Researcher: How does a small protein grip a surface that crowds arginines and acidic side chains around patches of alanine and proline? That is the problem posed by this CGNR zinc finger domain-containing protein from Streptomyces.

Target: MRHAFPGGTPALDFSGTLRFRHRVEPQEDLDSPESLGCWFRECGITERDIPCGAADLREAVTLREAIHRLVAARMSGEVYDRDALALVNEHARQPTPVPQLTETGRHVEATVGQALACVARDAVGVLGDPDVPLKECAAPDCSQIFVDRSRGARREWCAMDPCGNRIKAAAYRARKRVSGQGERRRVR

Starting binder: MRLRFFVRYRFRTPRGVRVLDVEREYDVTADTREEAKEEFLLAAYEAYREFRRRYGGRLLPKYFRVER

Structure prediction before any mutation:
């Protein structure tokens, strides 16, 4: 697979396609219209790569950023940005793909607009349920938000690769070094 | 070259938002920059785990920065 799906829901996976948001240069995984079509298929919204143009990509990125703002506000206990809320609701109002049953199984034809509506409706469902346990990855520079369905809510990072593995590798190397390096820490 | 790494963890607790700041400075070369980052990631994660064990709470979005 070209894309990662660490969020636990389509809306959080979509939001996470801009990775490492805290960095000076975040990583954009939706870097072409083709990448967007691939994302819809790999997410399971469409059965095949659907045609996407440059305008579709811009619309998708705009919706992604609106979803992210609402998720961050929910987690911080802040008021939703009015424009982001309106945009997500507008997309959620649109038709979604309609699954059909064939002799070979489930079959779904979709447009980009229908695929985005599916993502937006997932966002409404996640944000509308206060019991959904949202977490941000504990890796210092990672911005991935995910639903923690683990026993005891003990999952701390979005995925082993790269975040879990980075911490494990650093711990291994630190044990092999005799370290005298200081650490400055503040609590408020 | 000197780099300063900084992360602010914020936690929602019943008594309000608690903040943990972790900051380290490293004298680095092109060859040692990635090692310094890895050392910081580990130090920050260990501080986060200790703080969370002590105070609990729900992790809110972080703030992370690297400065010269």
């Amino acid at each position: 697979m070209r894309h990662a799906f660490p969020g636990g829901t389509p809306a959080l996976d979509f939001s996470g396609t801009l990775r490492f948001r805290h960095r000076v240069e975040p990583q954009e995984d939706l870097d072409s219209p083709e990448s967007l079509g691939c994302w819809f298929r790999e997410c399971g919204i469409t059965e095949r790569d659907i045609p996407c143009g440059a305008a579709d990509l811009r619309e998708a990125v705009t919706l992604r950023e609106a979803i992210h703002r609402l998720v961050a506000a929910r987690m911080s206990g802040e008021v939703y940005d009015r424009d982001a809320l309106a945009l997500v609701n507008e997309h959620a109002r649109q038709p979604t793909p309609v699954p059909q049953l064939t002799e070979t199984g489930r079959h779904v034809e979709a447009t980009v607009g229908q695929a985005l509506a599916c993502v937006a409706r997932d966002a409404v469902g996640v944000l509308g349920d206060p019991d959904v346990p949202l977490k941000e990855c504990a890796a210092p520079d990672c911005s991935q938000i995910f639903v923690d369905r683990s026993r005891g809510a003990r999952r701390e990072w979005c995925a082993m690769d790269p975040c879990g593995n980075r911490i494990k590798a650093a711990a291994y190397r630190a044990r092999k070094r005799v370290s005298g390096q200081g650490e400055r820490r503040r609590v408020r | 070259m000197r780099l300063r790494f900084f992360v602010r963890y914020r936690f929602r607790t019943p008594r309000g938002v608690r903040v943990l700041d972790v900051e380290r400075e490293y004298d680095v070369t092109a060859d040692t920059r990635e090692e310094a980052k890895e050392e910081f990631l580990l130090a920050a994660y260990e501080a986060y785990r200790e703080f969370r064990r002590r105070y609990g709470g729900r992790l809110l979005p972080k703030y992370f920065r690297v400065e010269r």

Modeller: Structures and outcomes here are all computed, not measured, with each mutation's effect inferred from how favorable the predicted interface looks. The binder lays its helix across the target's Pro140 and the helix bearing Ile167, Ala170 and Ala171, with strands and a loop making contact alongside. Each step is compared with the reference, the best design so far.

Researcher: What does V22I/K37G do?

Modeller: Predicted binding is about the same, so the starting design remains the reference. Binder position 22, on the second strand, goes from grazing the target to making no steady contact. Glycine at helix position 37 gives up a salt bridge to the target's Asp141, but also removes a positive charge near its Arg23 and Arg166. Those effects may cancel.

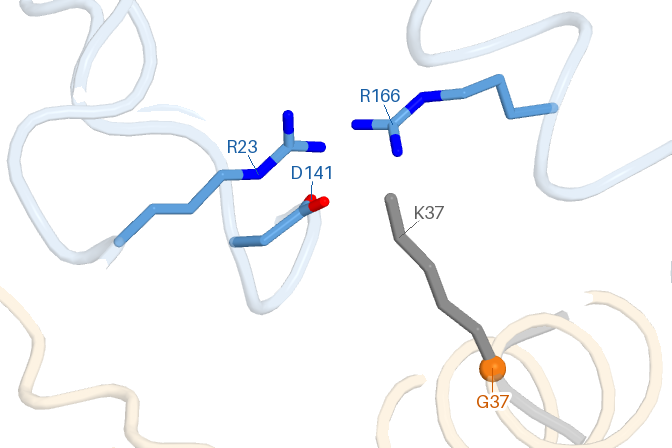
K37G beside target Arg23, Asp141 and Arg166, with the old side chain gray, the new one orange and target residues blue. Only one of the repeated predictions is pictured each time, with dashes for its possible hydrogen bonds; the text counts only contacts that most of the models share.

Researcher: And E35R, in the helix?

Modeller: It performs much like the reference in silico and is not kept. The binder's Glu35 forms a salt bridge with target Arg177, whereas arginine puts like charges together. That this reversal matters so little suggests the pairing contributes little.

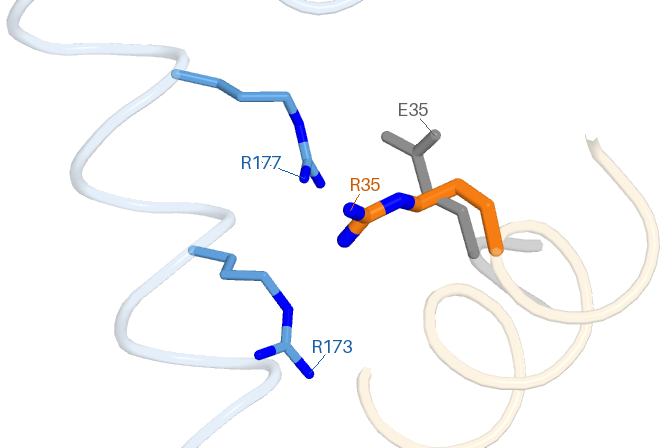
E35R with target Arg173 and Arg177.

Researcher: What about A43L, further along the helix?

Modeller: Predicted binding is essentially unchanged, and the reference stays. Alanine only brushes the target's Glu183, while leucine packs against it. A flexible, charged side chain probably offers leucine little worthwhile burial.

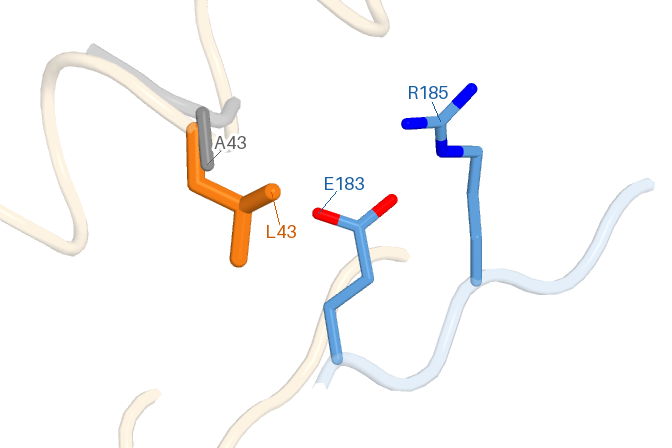
A43L with target Glu183 and Arg185.

Researcher: How does K37Y/L42V fare?

Modeller: It is a better predicted binder and becomes the reference. Binder Tyr37 packs against target Asp141 and hydrogen-bonds to both it and Arg23. A neutral hydroxyl can donate and accept hydrogen bonds, which plausibly suits this mixture of charges better than lysine does. Val42 covers the target's Ala170 and Ala171, as leucine did, and binder Leu41 gains contact with target Ile167. The two mutations arrive together, so neither can claim the gain alone.

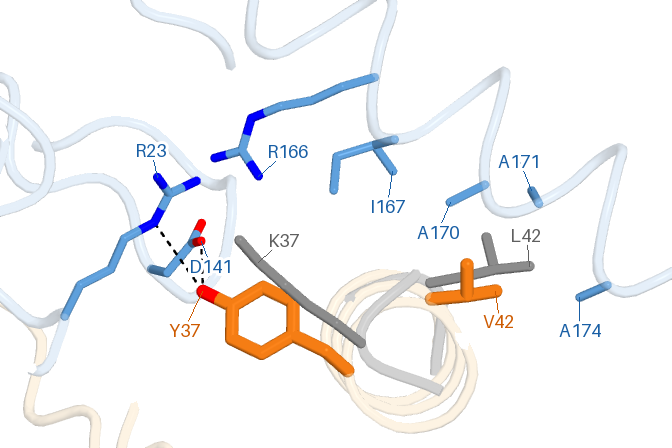
K37Y/L42V with target Arg23, Asp141, Arg166, Ile167, Ala170, Ala171 and Ala174.

Researcher: What happens with Y37R/F64M?

Modeller: This pair is predicted to bind far worse and is dropped. Binder Arg37 forms a salt bridge with target Asp141, but brings positive charge back beside Arg23 and Arg166. On the binder's third strand, Met64 retains the target's His22 and Asp141 but loses Pro140, which phenylalanine also covers. Either change could be costly.

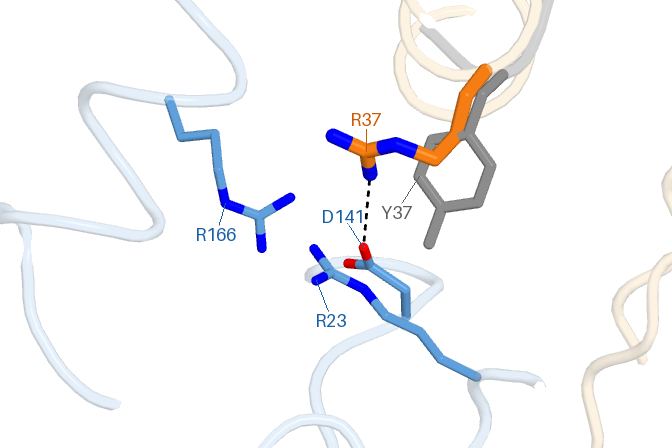
Y37R with target Arg23, Asp141 and Arg166.

Researcher: And Y9W, on the first strand?

Modeller: It outperforms the reference in silico and takes its place. The binder's tyrosine hydrogen-bonds to the backbone of target Ala138, while tryptophan packs against Ala138 and Pro140. The broader ring seems a good match for this nonpolar part of the loop. Backbone pairing also shifts, with binder Val19 gaining a bond to target Arg188 and binder Leu59 losing one to target Glu136.

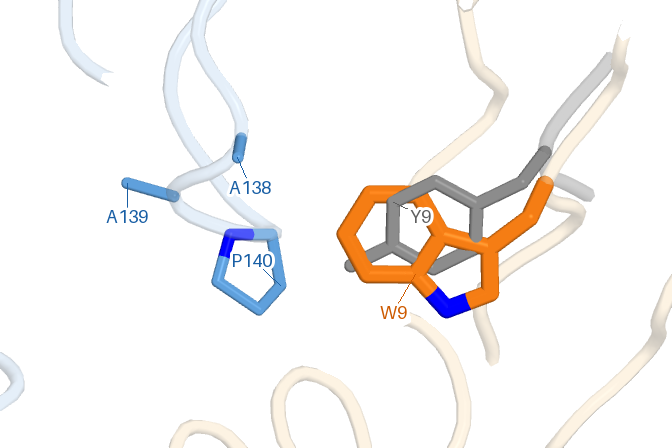
Y9W with target Ala138, Ala139 and Pro140.

Researcher: What does A47I do in the helix?

Modeller: It is predicted to impair binding, so alanine stays. The binder's Ala47 packs against target Arg185, but isoleucine finds no steady partner, and binder Trp9 trades its packing on target Ala138 for a hydrogen bond to that backbone. A bulky, branched side chain may fit poorly here and disturb its neighbors.

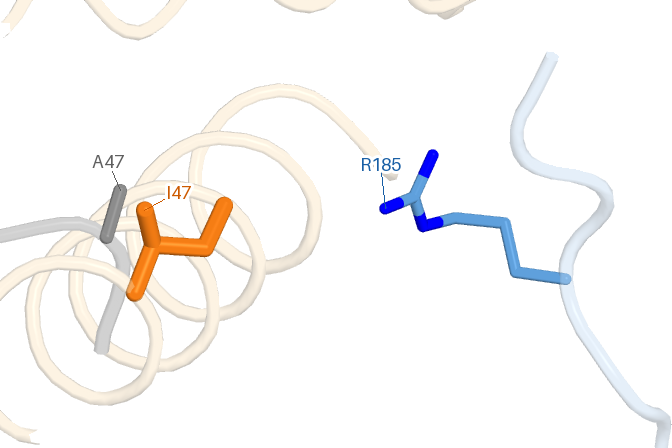
A47I with target Arg185.

Researcher: How about Y26F/Y37F?

Modeller: The result is a far poorer predicted binder, and both tyrosines are retained. Each mutation removes a hydroxyl. On the binder's second strand, position 26 loses its packing on target Gly180. Binder Phe37 still rests on target Asp141, but cannot hydrogen-bond to it or to Arg23. Covering charged groups without satisfying them is a plausible penalty, although this step does not separate the two mutations.

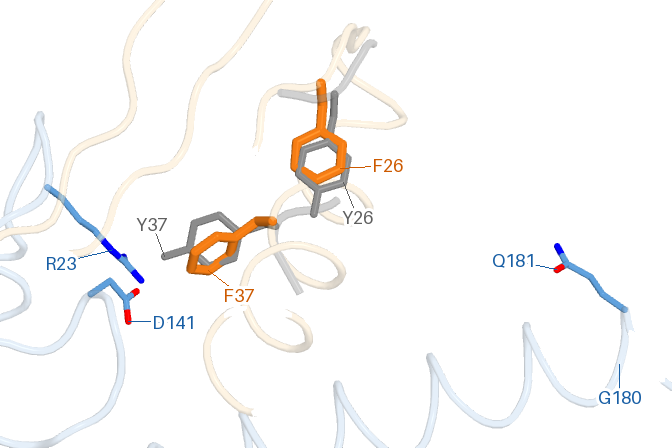
Y26F/Y37F with target Arg23, Asp141, Gly180 and Gln181.

Researcher: What does E35R do on the current reference?

Modeller: Again there is no appreciable change in silico, and it is set aside. Either side chain at binder position 35 packs against target Arg177, and swapping the salt bridge for like charges makes little difference.

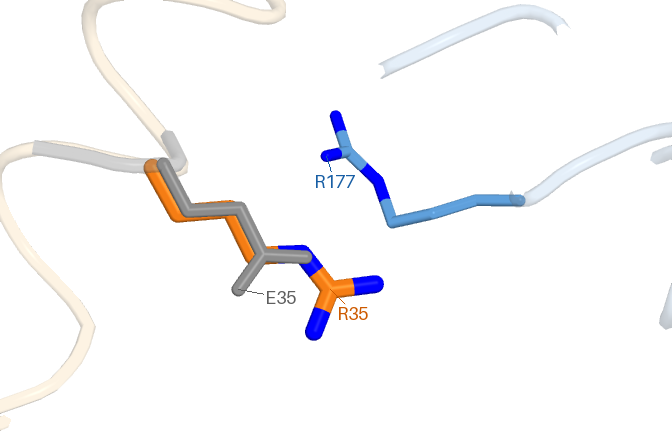
E35R with target Arg177.

Researcher: And R49F, also in the helix?

Modeller: It underperforms in silico and is not carried forward. The binder's Arg49 hardly reaches target Glu156, whereas phenylalanine packs against Trp157, Ile167, Ala170 and Ala171. That looks attractive, but the binder shifts its pose, and its Val19 loses backbone pairing with target Arg188. The new patch may come at the expense of the fit elsewhere.

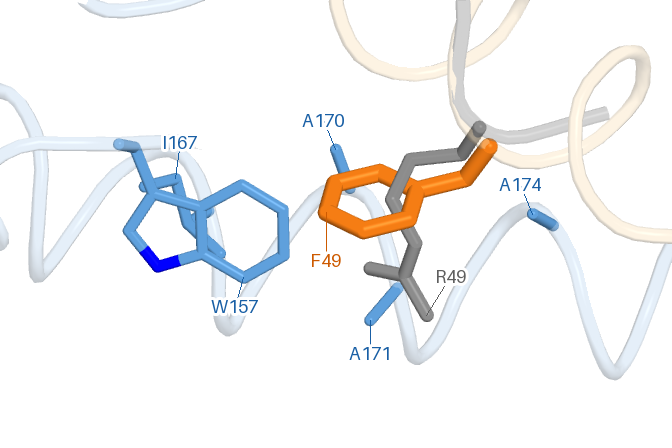
R49F, with the old binder laid onto the new pose, beside target Trp157, Ile167, Ala170, Ala171 and Ala174.

Researcher: What comes of V7Y/F51A?

Modeller: Predicted binding is far worse, so the reference stands. On the binder's first strand, Tyr7 packs on target Pro140 and hydrogen-bonds to its backbone, where valine makes only glancing contact. In the helix, Ala51 loses phenylalanine's packing on target Val187. Binder Val19 and Asp21 also lose their backbone bonds to target Arg188 and Arg186. The missing ring may loosen that region, or the added one may crowd the interface.

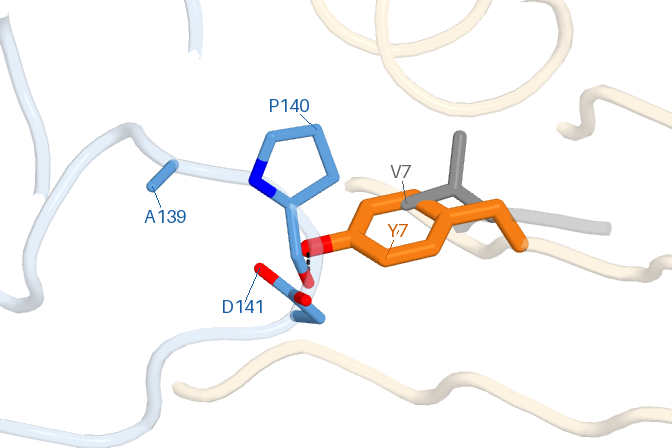
V7Y with target Ala139, Pro140 and Asp141.

Researcher: And the helix pair E39V/Y45H?

Modeller: It is predicted to impair binding severely and is discarded. Binder Val39 loses glutamate's contacts with target Ser179 and Gly180 and merely grazes Arg177. Binder His45 still packs against target Trp157 and Ile167, but lacks tyrosine's contact with Pro140 and its hydrogen bond to Glu156. The shorter ring apparently cannot span that distance, though both mutations may contribute to the decline.

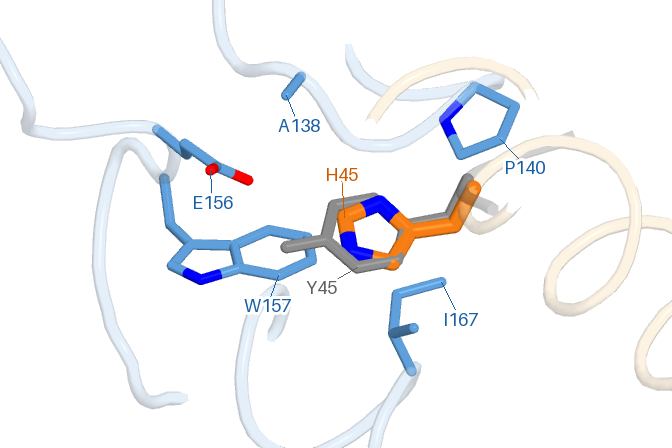
Y45H with target Ala138, Pro140, Glu156, Trp157 and Ile167.

Researcher: How does E35F/R52S compare?

Modeller: It is predicted to bind about as well, leaving the reference in place. Neither new helix residue makes steady contact. Binder position 35 loses its salt bridge to target Arg177, and position 52 no longer holds a positive charge near target Lys135. The effects could offset each other, or both could be minor.

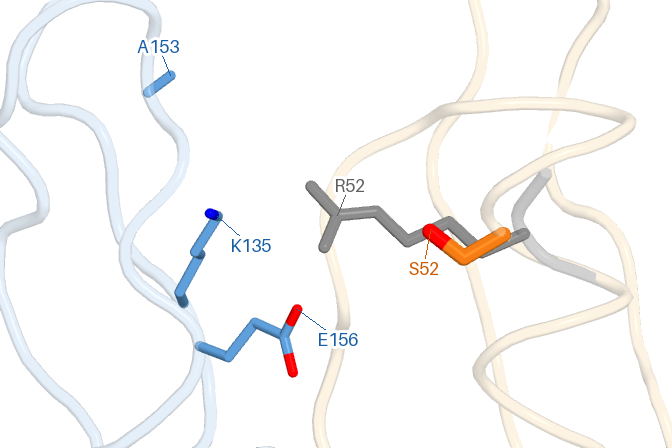
R52S with target Lys135, Ala153 and Glu156.

Researcher: What about Y26M/L59V?

Modeller: This pair is predicted to improve binding and becomes the reference. Binder Met26 loses the contact with target Gly180, while Val59, in the binder's loop, leaves target Ala138 and only skims Met75. Meanwhile binder Tyr45 gains packing on Ala138 as Trp9 loses it, and binder Arg58 hydrogen-bonds to the backbone of target Met75. The mutated residues' own contacts do not explain the gain, so it may come from neighbors settling differently. Since the Gly180 contact appears dispensable, Y37F looks the likelier cause of the Y26F/Y37F decline.

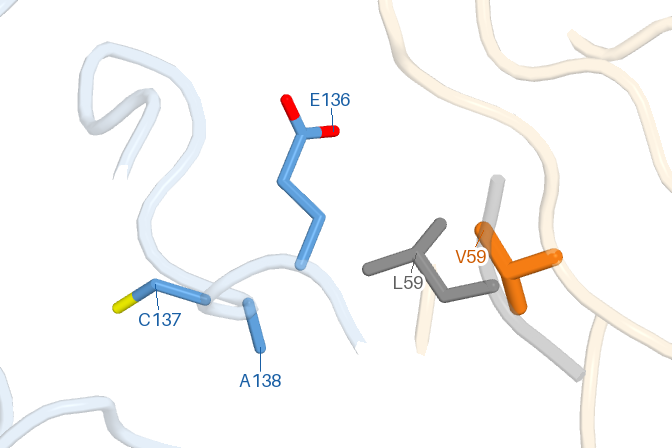
L59V with target Glu136, Cys137 and Ala138.

Researcher: And F64Q?

Modeller: It underperforms by a wide margin in silico, so phenylalanine stays. Binder Gln64 still touches target His22 and Asp141 but loses Pro140, just as methionine did. This mutation stands alone, so the cost belongs to position 64. A flat aromatic ring probably covers the proline in a way these flexible chains cannot.

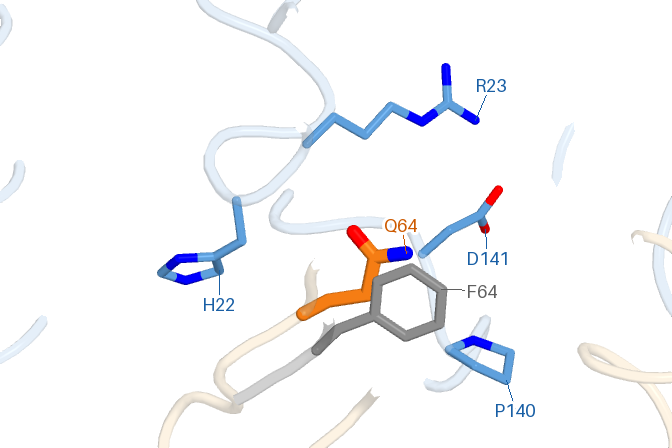
F64Q with target His22, Arg23, Pro140 and Asp141.

Researcher: Which design comes out best overall?

Modeller: The one carrying Y9W/Y26M/K37Y/L42V/L59V. It is a far better predicted binder than the start, and its interface is modelled with confidence.

Final binder: MRLRFFVRWRFRTPRGVRVLDVEREMDVTADTREEAYEEFLVAAYEAYREFRRRYGGRVLPKYFRVER

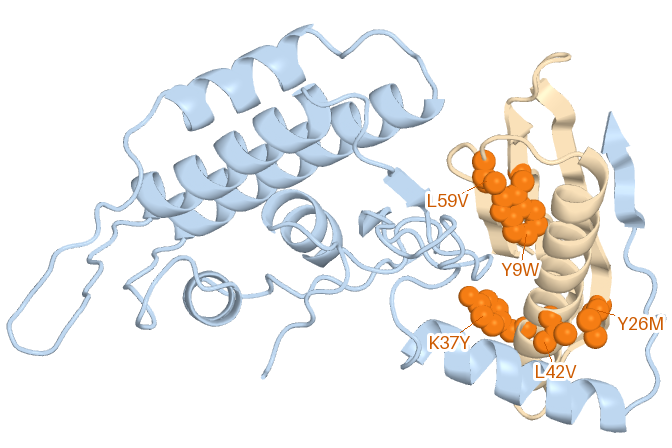
The whole final complex, with the target pale blue, the binder pale orange and side chains that differ from the start as orange spheres.

Researcher: So what does this target want from a binder?

Modeller: The predictions favor a nonpolar, largely aromatic enclosure around the target's Pro140, supplied by binder Trp9, Leu41, Ala44, Tyr45 and Phe64. Single mutations support tryptophan at 9 and phenylalanine at 64. They also favor tyrosines whose hydroxyls find partners: binder Tyr37 with target Arg23 and Asp141, and binder Tyr45 with target Glu156, though that evidence comes from paired mutations.

The modelled interface also uses an aliphatic residue at binder position 42 over target Ala170 and Ala171. Binder Lys62 forms a salt bridge with target Glu136 and bonds to the backbone of that loop, and binder Glu38 pairs with target Arg173, but neither is varied in these steps. Binder position 35 tolerates either charge.

The predictions argue against replacing the ring at binder position 64 with a flexible chain, or adding bulk at 47 or 49. Less certainly, they disfavor a positive charge or a ring without a hydroxyl at 37, and smaller residues at 45 or 51. Extra contact is no guarantee of a predicted gain, particularly when it shifts the pose.